The target is a Rieske (2Fe-2S) protein from Actinomadura.

Target sequence: MTRLEGIRERLSEDPVVRVETAHGPYVVRLVGGRPVVHHALCPHRGGPLEDAYQVGGLLICAWHRSTFRARDGRTVHGPACSGLPVVPARFDGPDLVVDWPEEPSDATGA

Starting antibody Fv, numbered sequentially along each chain: VH: QVQLVQSGAEVKKPGASVKVSCKAFGYTFTKHVIHWVRQAPGQGLEWVGWIFPMFGITRYAQKFQGRVTMTRDTSISTAYMELSRLRSDDTAVYYCARLATTGRGYLDSWGQGTMVTVSS VL: DIQMTQSPSSVSASVGDRVTIACQASQYLFSLVNWYQQRPGKAPQLLIYKAKKLSSGVPSRFSGSGSGTDFTLTINSLQPEDFATYYCQQYITDPATFGGGTKLEIK

Predicted structure:
């Protein structure tokens, strides 16, 4: 898990926040009032999704209009063939806790 | 000069249908979602639904589900809203409005409105 | 559904006055509020987005403020063309919810 500090305050300034992480560039945005963390680049040709058109729970890439369901990244319309990576996240006070698909540490006795 | 031009006023009887058109000028029609919003006389604004013209994707307010159909003809840059089984409380001005491509929920250009009157 | 409560429902003012219009939300909105102006007999027009950003061509006498649940539209030095109805709109959810409107009338 990764803690992104101060995300609630940043979202009060702009409802779409680009973050650089050890897993690459991601966007935090509000969808239905809940935080959603998705990859910053459209899987089609890398269009910047912080600029995506958000409507009705959909994200529409500004470049070629690949369309994704915002909550889970499922492709609704091409040209993108693959879904948009979405990572589980929740607020913890002022911060956002992101659950990256990393190797569990259970074997280490955590 | 972005402009949305709507069809003229309609007078209908209860139980009839109405189809309002919204022709877009001055931008790439398929790149912007079109919202439909109505306003009963002396009342506030009420969202009806939206259409994304590129793919024809629609979403309707729950109260209109089953009575409203939104379509488009991309060859003439025109969106349509059809409301069926009209009732007297459907009397309103119906607006089409364009969603900004860089915005995340604001309507930056509005049609002039189409008055629909439903009376016996 | 998110309730958007505007106050006052109407206000009378004179040219040159400062007017403040409030909008309260039933849920936390961050900054996801727009303001629209509707002159009599005309379609609404976008005035402010993201709670405080002026739309293109909007005079600087208009300003927006607030975050969370409490939002304010302020008009400094009213002009004759400012007598209209003003609507707030939340867009954190779909469908977006409008406030009931505030009618600004000439005193």
């Amino acid at each position: 898990m990764t803690r992104l500090e101060g995300i609630r305050e940043r979202l009060s300034e702009d409802p779409v926040v680009r973050v650089e992480t050890a897993h690459g560039p991601y966007v935090v945005r509000l969808v239905g009032g809940r935080p959603v963390v998705h990859h910053a680049l459209c899987p089609h040709r890398g269009g910047p999704l912080e600029d995506a058109y958000q409507v009705g729970g959909l994200l529409i890439c500004a470049w070629h209009r690949s369309t994704f369901r915002a909550r889970d990244g499922r492709t609704v319309h091409g040209p993108a063939c693959s879904g948009l990576p979405v990572v589980p996240a929740r607020f913890d006070g002022p911060d956002l806790v992101v659950d990256w698909p990393e190797e569990p540490s259970d074997a280490t006795g955590a | 000069q972005v402009q949305l031009v709507q069809s003229g006023a309609e007078v209908k009887k209860p139980g009839a249908s109405v189809k309002v058109s919204c022709k877009a000028f001055g931008y790439t029609f398929t790149k912007h979602v079109i919202h439909w919003v109505r306003q009963a006389p002396g009342q506030g604004l009420e969202w009806v639904g939206w259409i994304f013209p590129m793919f024809g994707i629609t979403r309707y307010a729950q109260k209109f589900q089953g009575r409203v159909t939104m379509t488009r003809d991309t060859s003439i840059s025109t969106a349509y809203m059809e409301l069926s089984r009209l009732r007297s409380d459907d009397t309103a001005v119906y607006y089409c409005a364009r969603l900004a491509t860089t915005g995340r929920g604001y309507l930056d250009s509005w049609g002039q409105g189409t008055m629909v009157t439903v009376s016996s | 559904d998110i309730q958007m409560t505007q106050s006052p429902s109407s206000v009378s003012a004179s040219v040159g006055d400062r007017v403040t219009i409030a909008c309260q939300a039933s849920q936390y909105l961050f900054s996801l509020v727009n303001w629209y102006q509707q002159r009599p007999g005309k379609a609404p027009q976008l005035l402010i987005y993201k709670a405080k950003k002026l739309s293109s061509g909007v005079p600087s006498r208009f300003s927006g403020s607030g975050s969370g649940t409490d939002f304010t539209l302020t008009i400094n030095s009213l002009q004759p063309e400012d007598f209209a109805t003003y609507y707030c709109q939340q867009y954190i959810t779909d469908p977006a919810t409008f406030g009931g409107g505030t009618k600004l009338e000439i005193k």

All structures and binding effects here are computed predictions, not measurements.

In round 1, how would you characterise the impact of light-chain F30->I on the bound state?

Result: The bound state is predicted to be greatly destabilised, so the starting design remains the baseline. In CDR-L1, F30 rests against target L11, S12, L30 and F91, a largely hydrophobic patch. Isoleucine cannot be placed reliably, so its contacts are unknown, but its smaller, branched side chain may be a poor substitute for a flat ring.

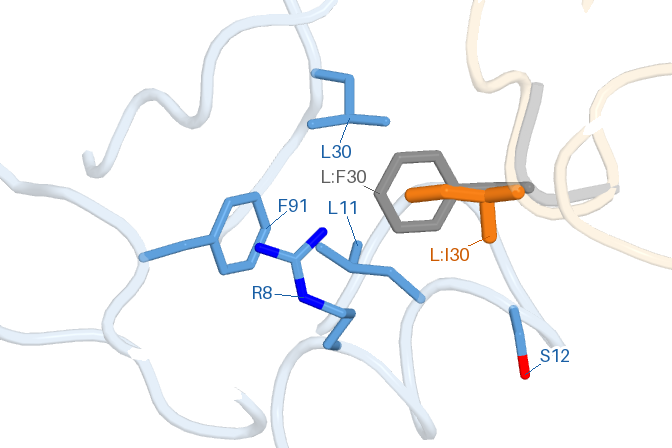
Light-chain F30->I, with the old side chain gray, the new one orange, and target R8, L11, S12, L30 and F91 blue. The close-ups each come from a single predicted structure, whose polar contacts are dashed; the discussion ignores those that don't recur across predictions.

In round 2, how would you describe the impact of heavy-chain V33->N on binding?

Result: Negative, according to the prediction, and the baseline stays. V33 in CDR-H1 meets target V55, one nonpolar side chain against another. The asparagine variant's pose is uncertain, though a polar amide plausibly suits that neighbour less well.

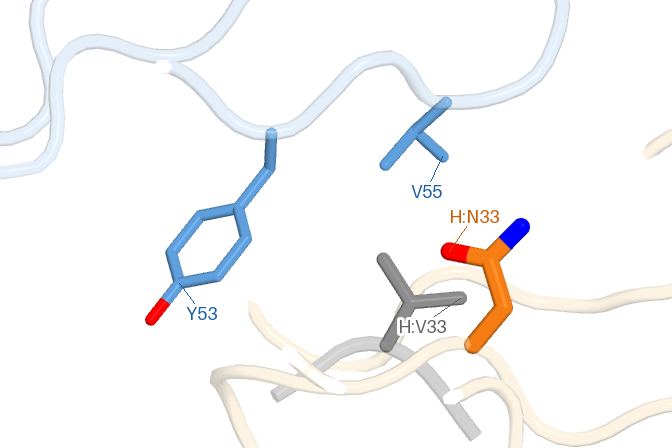
Heavy-chain V33->N with target Y53 and V55.

If we make heavy-chain V33->I in round 3, do we lose affinity?

Result: No, predicted affinity is about the same. Isoleucine keeps the contact with target V55, suggesting that this position accepts a slightly larger hydrophobic group without profiting from it. The baseline retains valine.

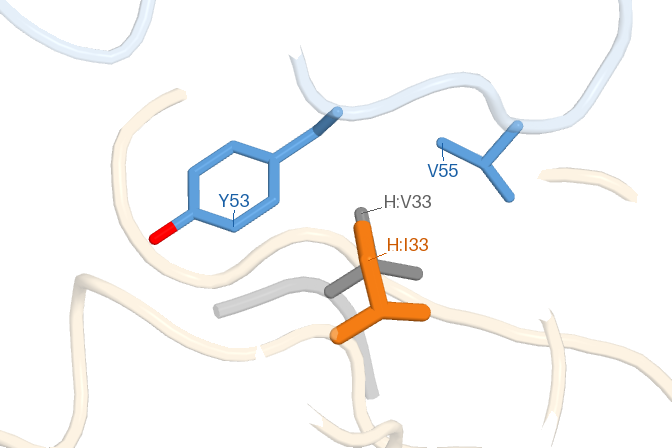
Heavy-chain V33->I with target Y53 and V55.

In round 4, does the heavy-chain G103->T variant bind the target less well than the baseline?

Result: No, it is predicted to bind better and becomes the baseline. Glycine at this CDR-H3 position has no lasting contact, whereas threonine reaches target V16, and covering that nonpolar surface may explain the gain. Other contacts shift too: heavy-chain K31 picks up target Y53, heavy-chain F52 adds target V55, and heavy-chain F55 trades target H77 for I60.

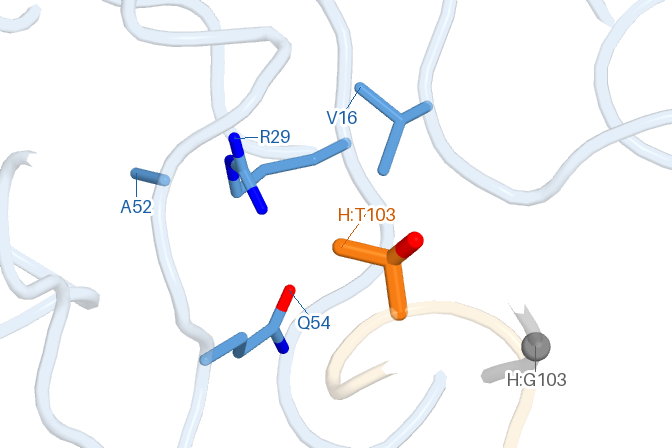
Heavy-chain G103->T, the old binder overlaid on the new pose, with target V16, R29, A52 and Q54.

In round 5, does heavy-chain K31->V undermine what the baseline already does well?

Result: No, it is predicted to keep pace, and the baseline retains lysine. Both residues touch target Y53 from CDR-H1, and valine also meets target R65. Removing a positive charge near an arginine might seem helpful, but neither that nor the added contact brings a clear benefit.

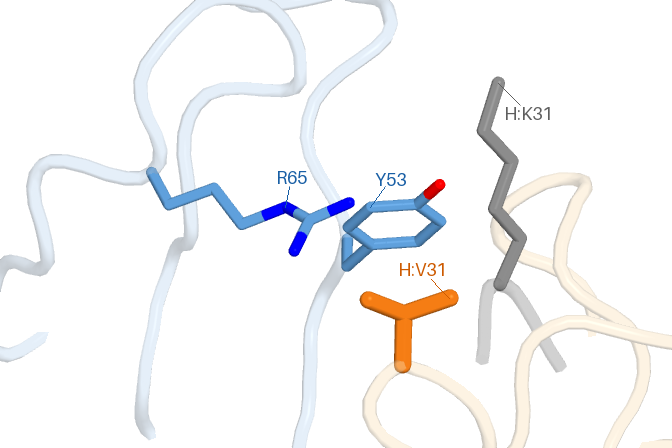
Heavy-chain K31->V with target Y53 and R65.

In round 6, does binding survive heavy-chain F55->L / light-chain S55->Q intact?

Result: Yes, and it is predicted to improve, so both edits enter the baseline. In CDR-H2, phenylalanine lies against target I60 and R65, while leucine keeps only I60, a natural partner for an aliphatic side chain. The light-chain position, in CDR-L2, has no persistent contact before or after. The contacts do not explain the gain, and neither edit can be credited alone.

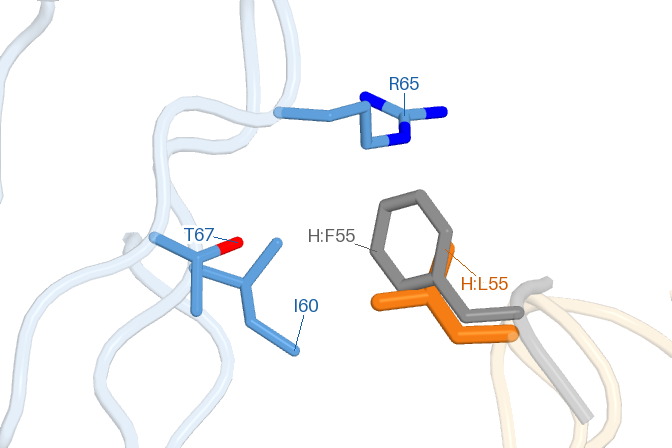
Heavy-chain F55->L with target I60, R65 and T67.

In round 7, what does heavy-chain L55->G / light-chain F30->Y do to the bound state?

Result: The modelled bound state is strongly destabilised, and the baseline stands. Glycine gives up the contact with target I60. Tyrosine keeps target S12 and L30 and gains L11, but loses R8 and F91, while light-chain K50 parts from target E13. Either the missing leucine or a hydroxyl in a hydrophobic patch could be costly, and this pairing cannot separate them.

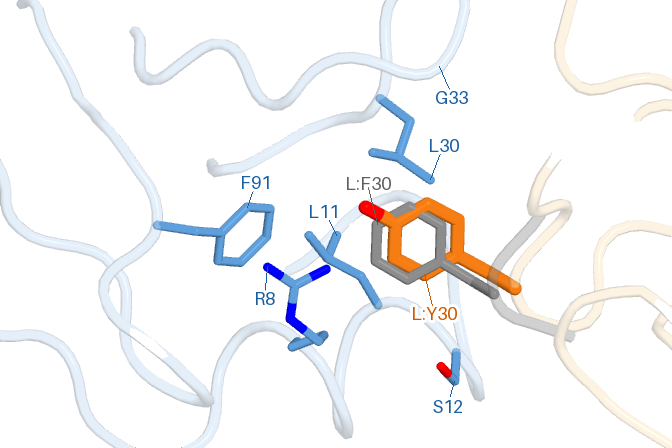
Light-chain F30->Y with target R8, L11, S12, L30, G33 and F91.

In round 8, how would you describe the effect of light-chain F30->L on binding?

Result: The expected effect is negative, so phenylalanine stays. Its ring touches target R8, S12, L30 and F91, whereas leucine holds only R8. Together with the isoleucine result, this suggests that hydrophobicity is not enough and that the patch favors the breadth of a ring.

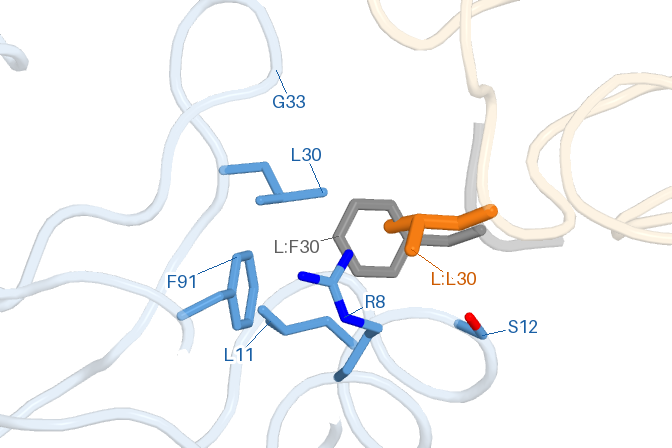
Light-chain F30->L with target R8, L11, S12, L30, G33 and F91.

If we make heavy-chain T102->L in round 9, do we lose affinity?

Result: Yes, predicted affinity falls, and the edit is dropped. T102 in CDR-H3 lies along target Y53, Q54 and V55 and hydrogen-bonds to the Q54 backbone. Leucine retains only the Y53 contact. Its side chain cannot form hydrogen bonds, which probably matters beside the polar backbone of this strand.

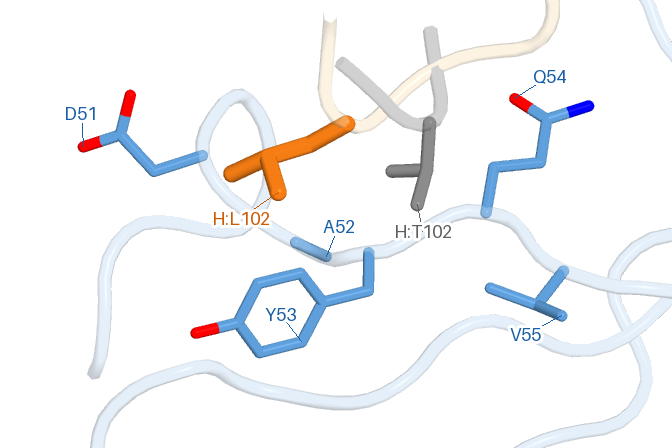
Heavy-chain T102->L with target D51, A52, Y53, Q54 and V55.

In round 10, does the heavy-chain T102->N variant bind less well than the baseline?

Result: No, it is predicted to bind about as well, and threonine stays. Asparagine loses target V55 but keeps Y53, hydrogen-bonds to the backbone of target D51 and A52, and pairs its own backbone with that of Q54. Since leucine and asparagine both lose V55, polarity seems the likelier reason for their different outcomes.

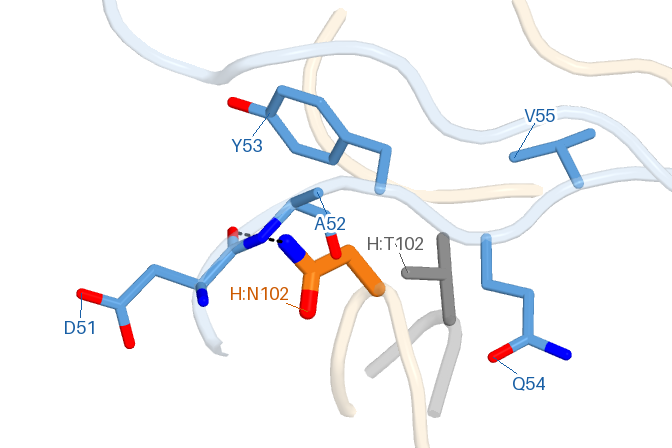
Heavy-chain T102->N with target D51, A52, Y53, Q54 and V55.

In round 11, does heavy-chain T102->L / light-chain K53->R undermine the baseline's hold on the target?

Result: Yes, it is predicted to undermine it, and neither edit is kept. In CDR-L2, arginine preserves lysine's salt bridge to target E13. Leucine touches target Y53 and has a backbone-to-backbone hydrogen bond with Q54, but no longer packs against Q54 or V55. Heavy-chain K31 also loses target Y53. Given round 9, leucine is the likelier cause.

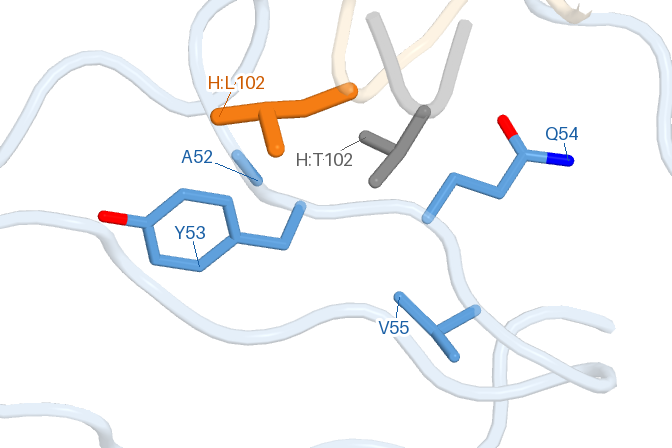
Heavy-chain T102->L with target A52, Y53, Q54 and V55.

In round 12, does binding survive heavy-chain T101->D intact?

Result: Yes, and computed binding improves, making this the baseline. Neither residue at this CDR-H3 position touches the target consistently, and target E13 loses both its packing with light-chain K50 and its salt bridge with light-chain K53. The contacts therefore leave the gain unexplained, though aspartate might influence the loop's shape.

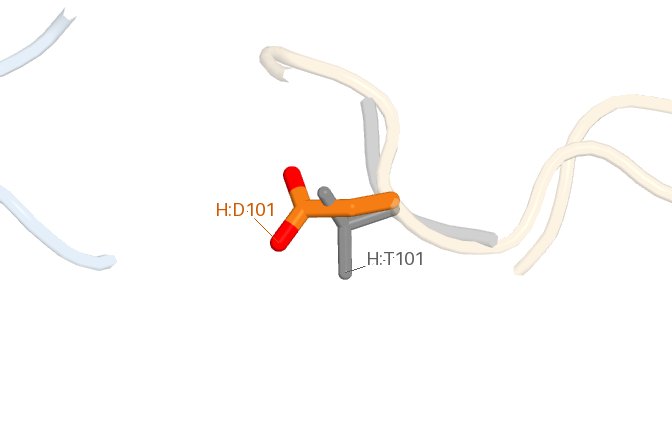
Heavy-chain T101->D, with no target residue near enough to be drawn.

In round 13, how would you characterise the impact of heavy-chain L55->Q / light-chain F30->G on the bound state?

Result: It is predicted to be severely destabilised, leaving the baseline unchanged. Glutamine keeps target I60 and adds a hydrogen bond to target T67. Glycine only grazes target S12, where phenylalanine covers R8, L11, L30 and F91. Light-chain I92 also loses target G33, while heavy-chain R59 gains target G56. The single edits at light-chain position 30 point to the missing ring, although glutamine's share is unknown.

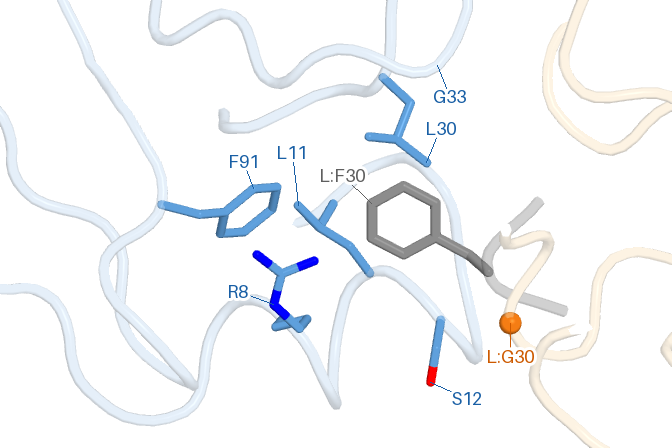
Light-chain F30->G with target R8, L11, S12, L30, G33 and F91.

In round 14, what is the impact of heavy-chain F52->E / heavy-chain R104->K on binding?

Result: Strongly negative in the prediction, so both edits are dropped. F52 in CDR-H2 spans target Y53, V55 and I60, while glutamate keeps only I60. R104 in CDR-H3 forms a salt bridge with target D14 and leans on P15, and lysine sustains neither despite its matching charge.

Heavy-chain K31 and M54 also lose target Y53, and heavy-chain L55 loses target I60. New contacts, from heavy-chain I57 to target L58 and from heavy-chain T102 to the target A52 backbone, do not compensate. A charge on a hydrophobic surface and the lost salt bridge could both contribute.

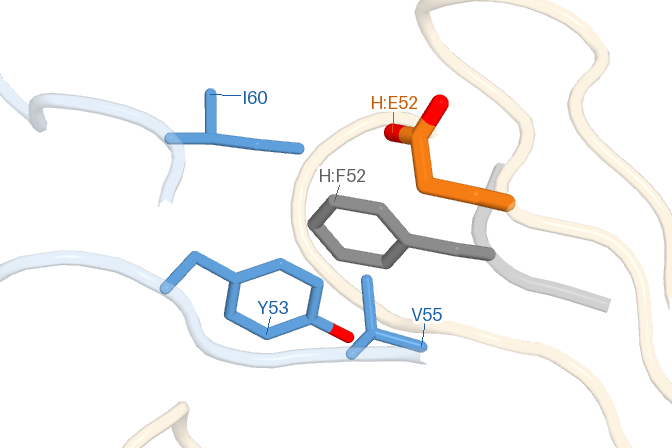
Heavy-chain F52->E with target Y53, V55 and I60.

If we make light-chain S31->D in round 15, do we lose affinity?

Result: Yes, predicted affinity falls sharply, and serine stays. Both residues touch target S12 from CDR-L1. With aspartate, however, heavy-chain R104 and light-chain L32 lose target P15, even as light-chain K50 gains contact with target E13 and a hydrogen bond to the S12 backbone. A negative charge may sit poorly near the target's acidic E13 and D14 and disturb the surrounding fit.

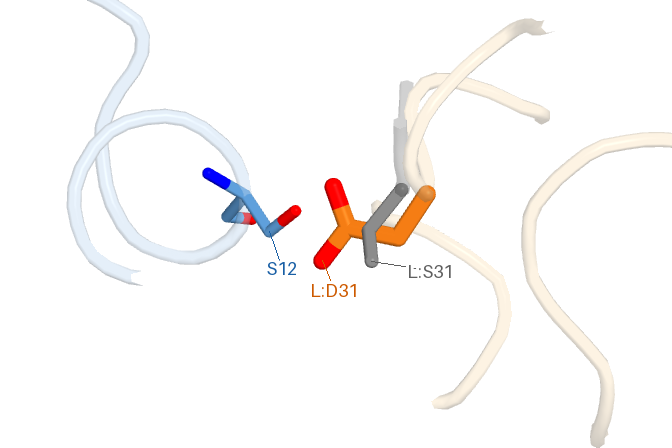
Light-chain S31->D with target S12.

In round 16, does the heavy-chain T102->L variant, now with D101 beside it, bind less well than the baseline?

Result: Yes, it is predicted to bind far less well, and threonine stays. Leucine again keeps target Y53 while losing V55 and the hydrogen bond to the Q54 backbone. The same direction in every background tried supports a preference for a polar side chain here.

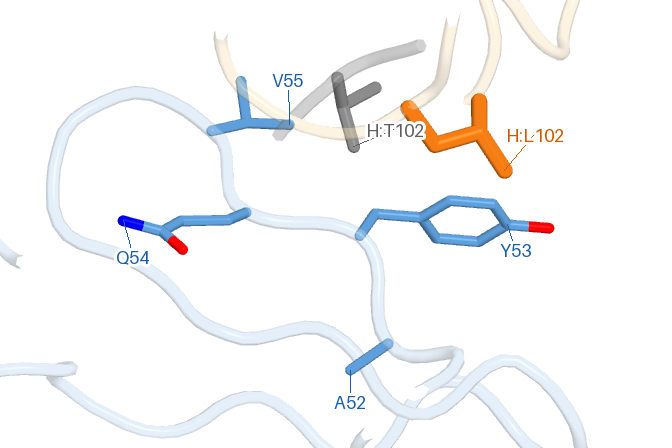
Heavy-chain T102->L with target A52, Y53, Q54 and V55.

Which design comes out best overall?

It is the baseline from round 12, carrying heavy-chain F55->L / T101->D / G103->T and light-chain S55->Q. It is predicted to bind far better than the starting design.

Final sequence: VH: QVQLVQSGAEVKKPGASVKVSCKAFGYTFTKHVIHWVRQAPGQGLEWVGWIFPMLGITRYAQKFQGRVTMTRDTSISTAYMELSRLRSDDTAVYYCARLADTTRGYLDSWGQGTMVTVSS VL: DIQMTQSPSSVSASVGDRVTIACQASQYLFSLVNWYQQRPGKAPQLLIYKAKKLQSGVPSRFSGSGSGTDFTLTINSLQPEDFATYYCQQYITDPATFGGGTKLEIK

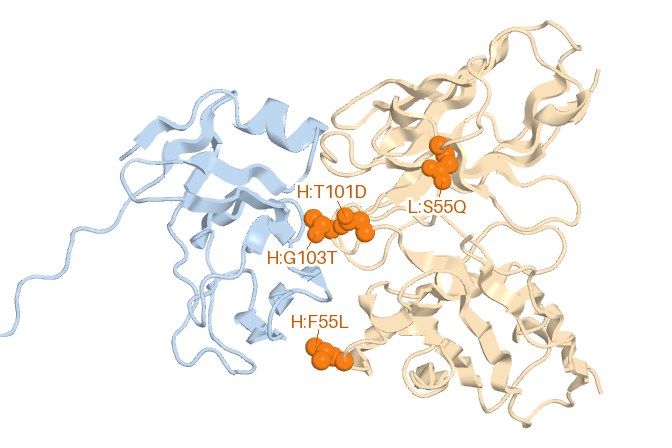
The whole final complex, with the target pale blue, the binder pale orange and side chains that differ from the start as orange spheres.

What does this target want from a binder?

The predictions favor covering two hydrophobic patches. The one around target L11, L30 and F91 is best served by phenylalanine at light-chain position 30. The other, around target Y53, V55 and I60, meets heavy-chain V33, W50, F52, M54 and L55, with isoleucine also acceptable at position 33.

In heavy-chain CDR-H3, they favor threonine or asparagine at 102 to hydrogen-bond with the target backbone, threonine at 103 against target V16, and aspartate at 101 for reasons the contacts do not reveal. Heavy-chain R104, paired with target D14, looks worth keeping, although neither it nor heavy-chain F52 is tested alone.

The predictions argue against aliphatic replacements for light-chain F30, aspartate in place of the small, neutral light-chain S31, asparagine at heavy-chain 33 and leucine at heavy-chain 102.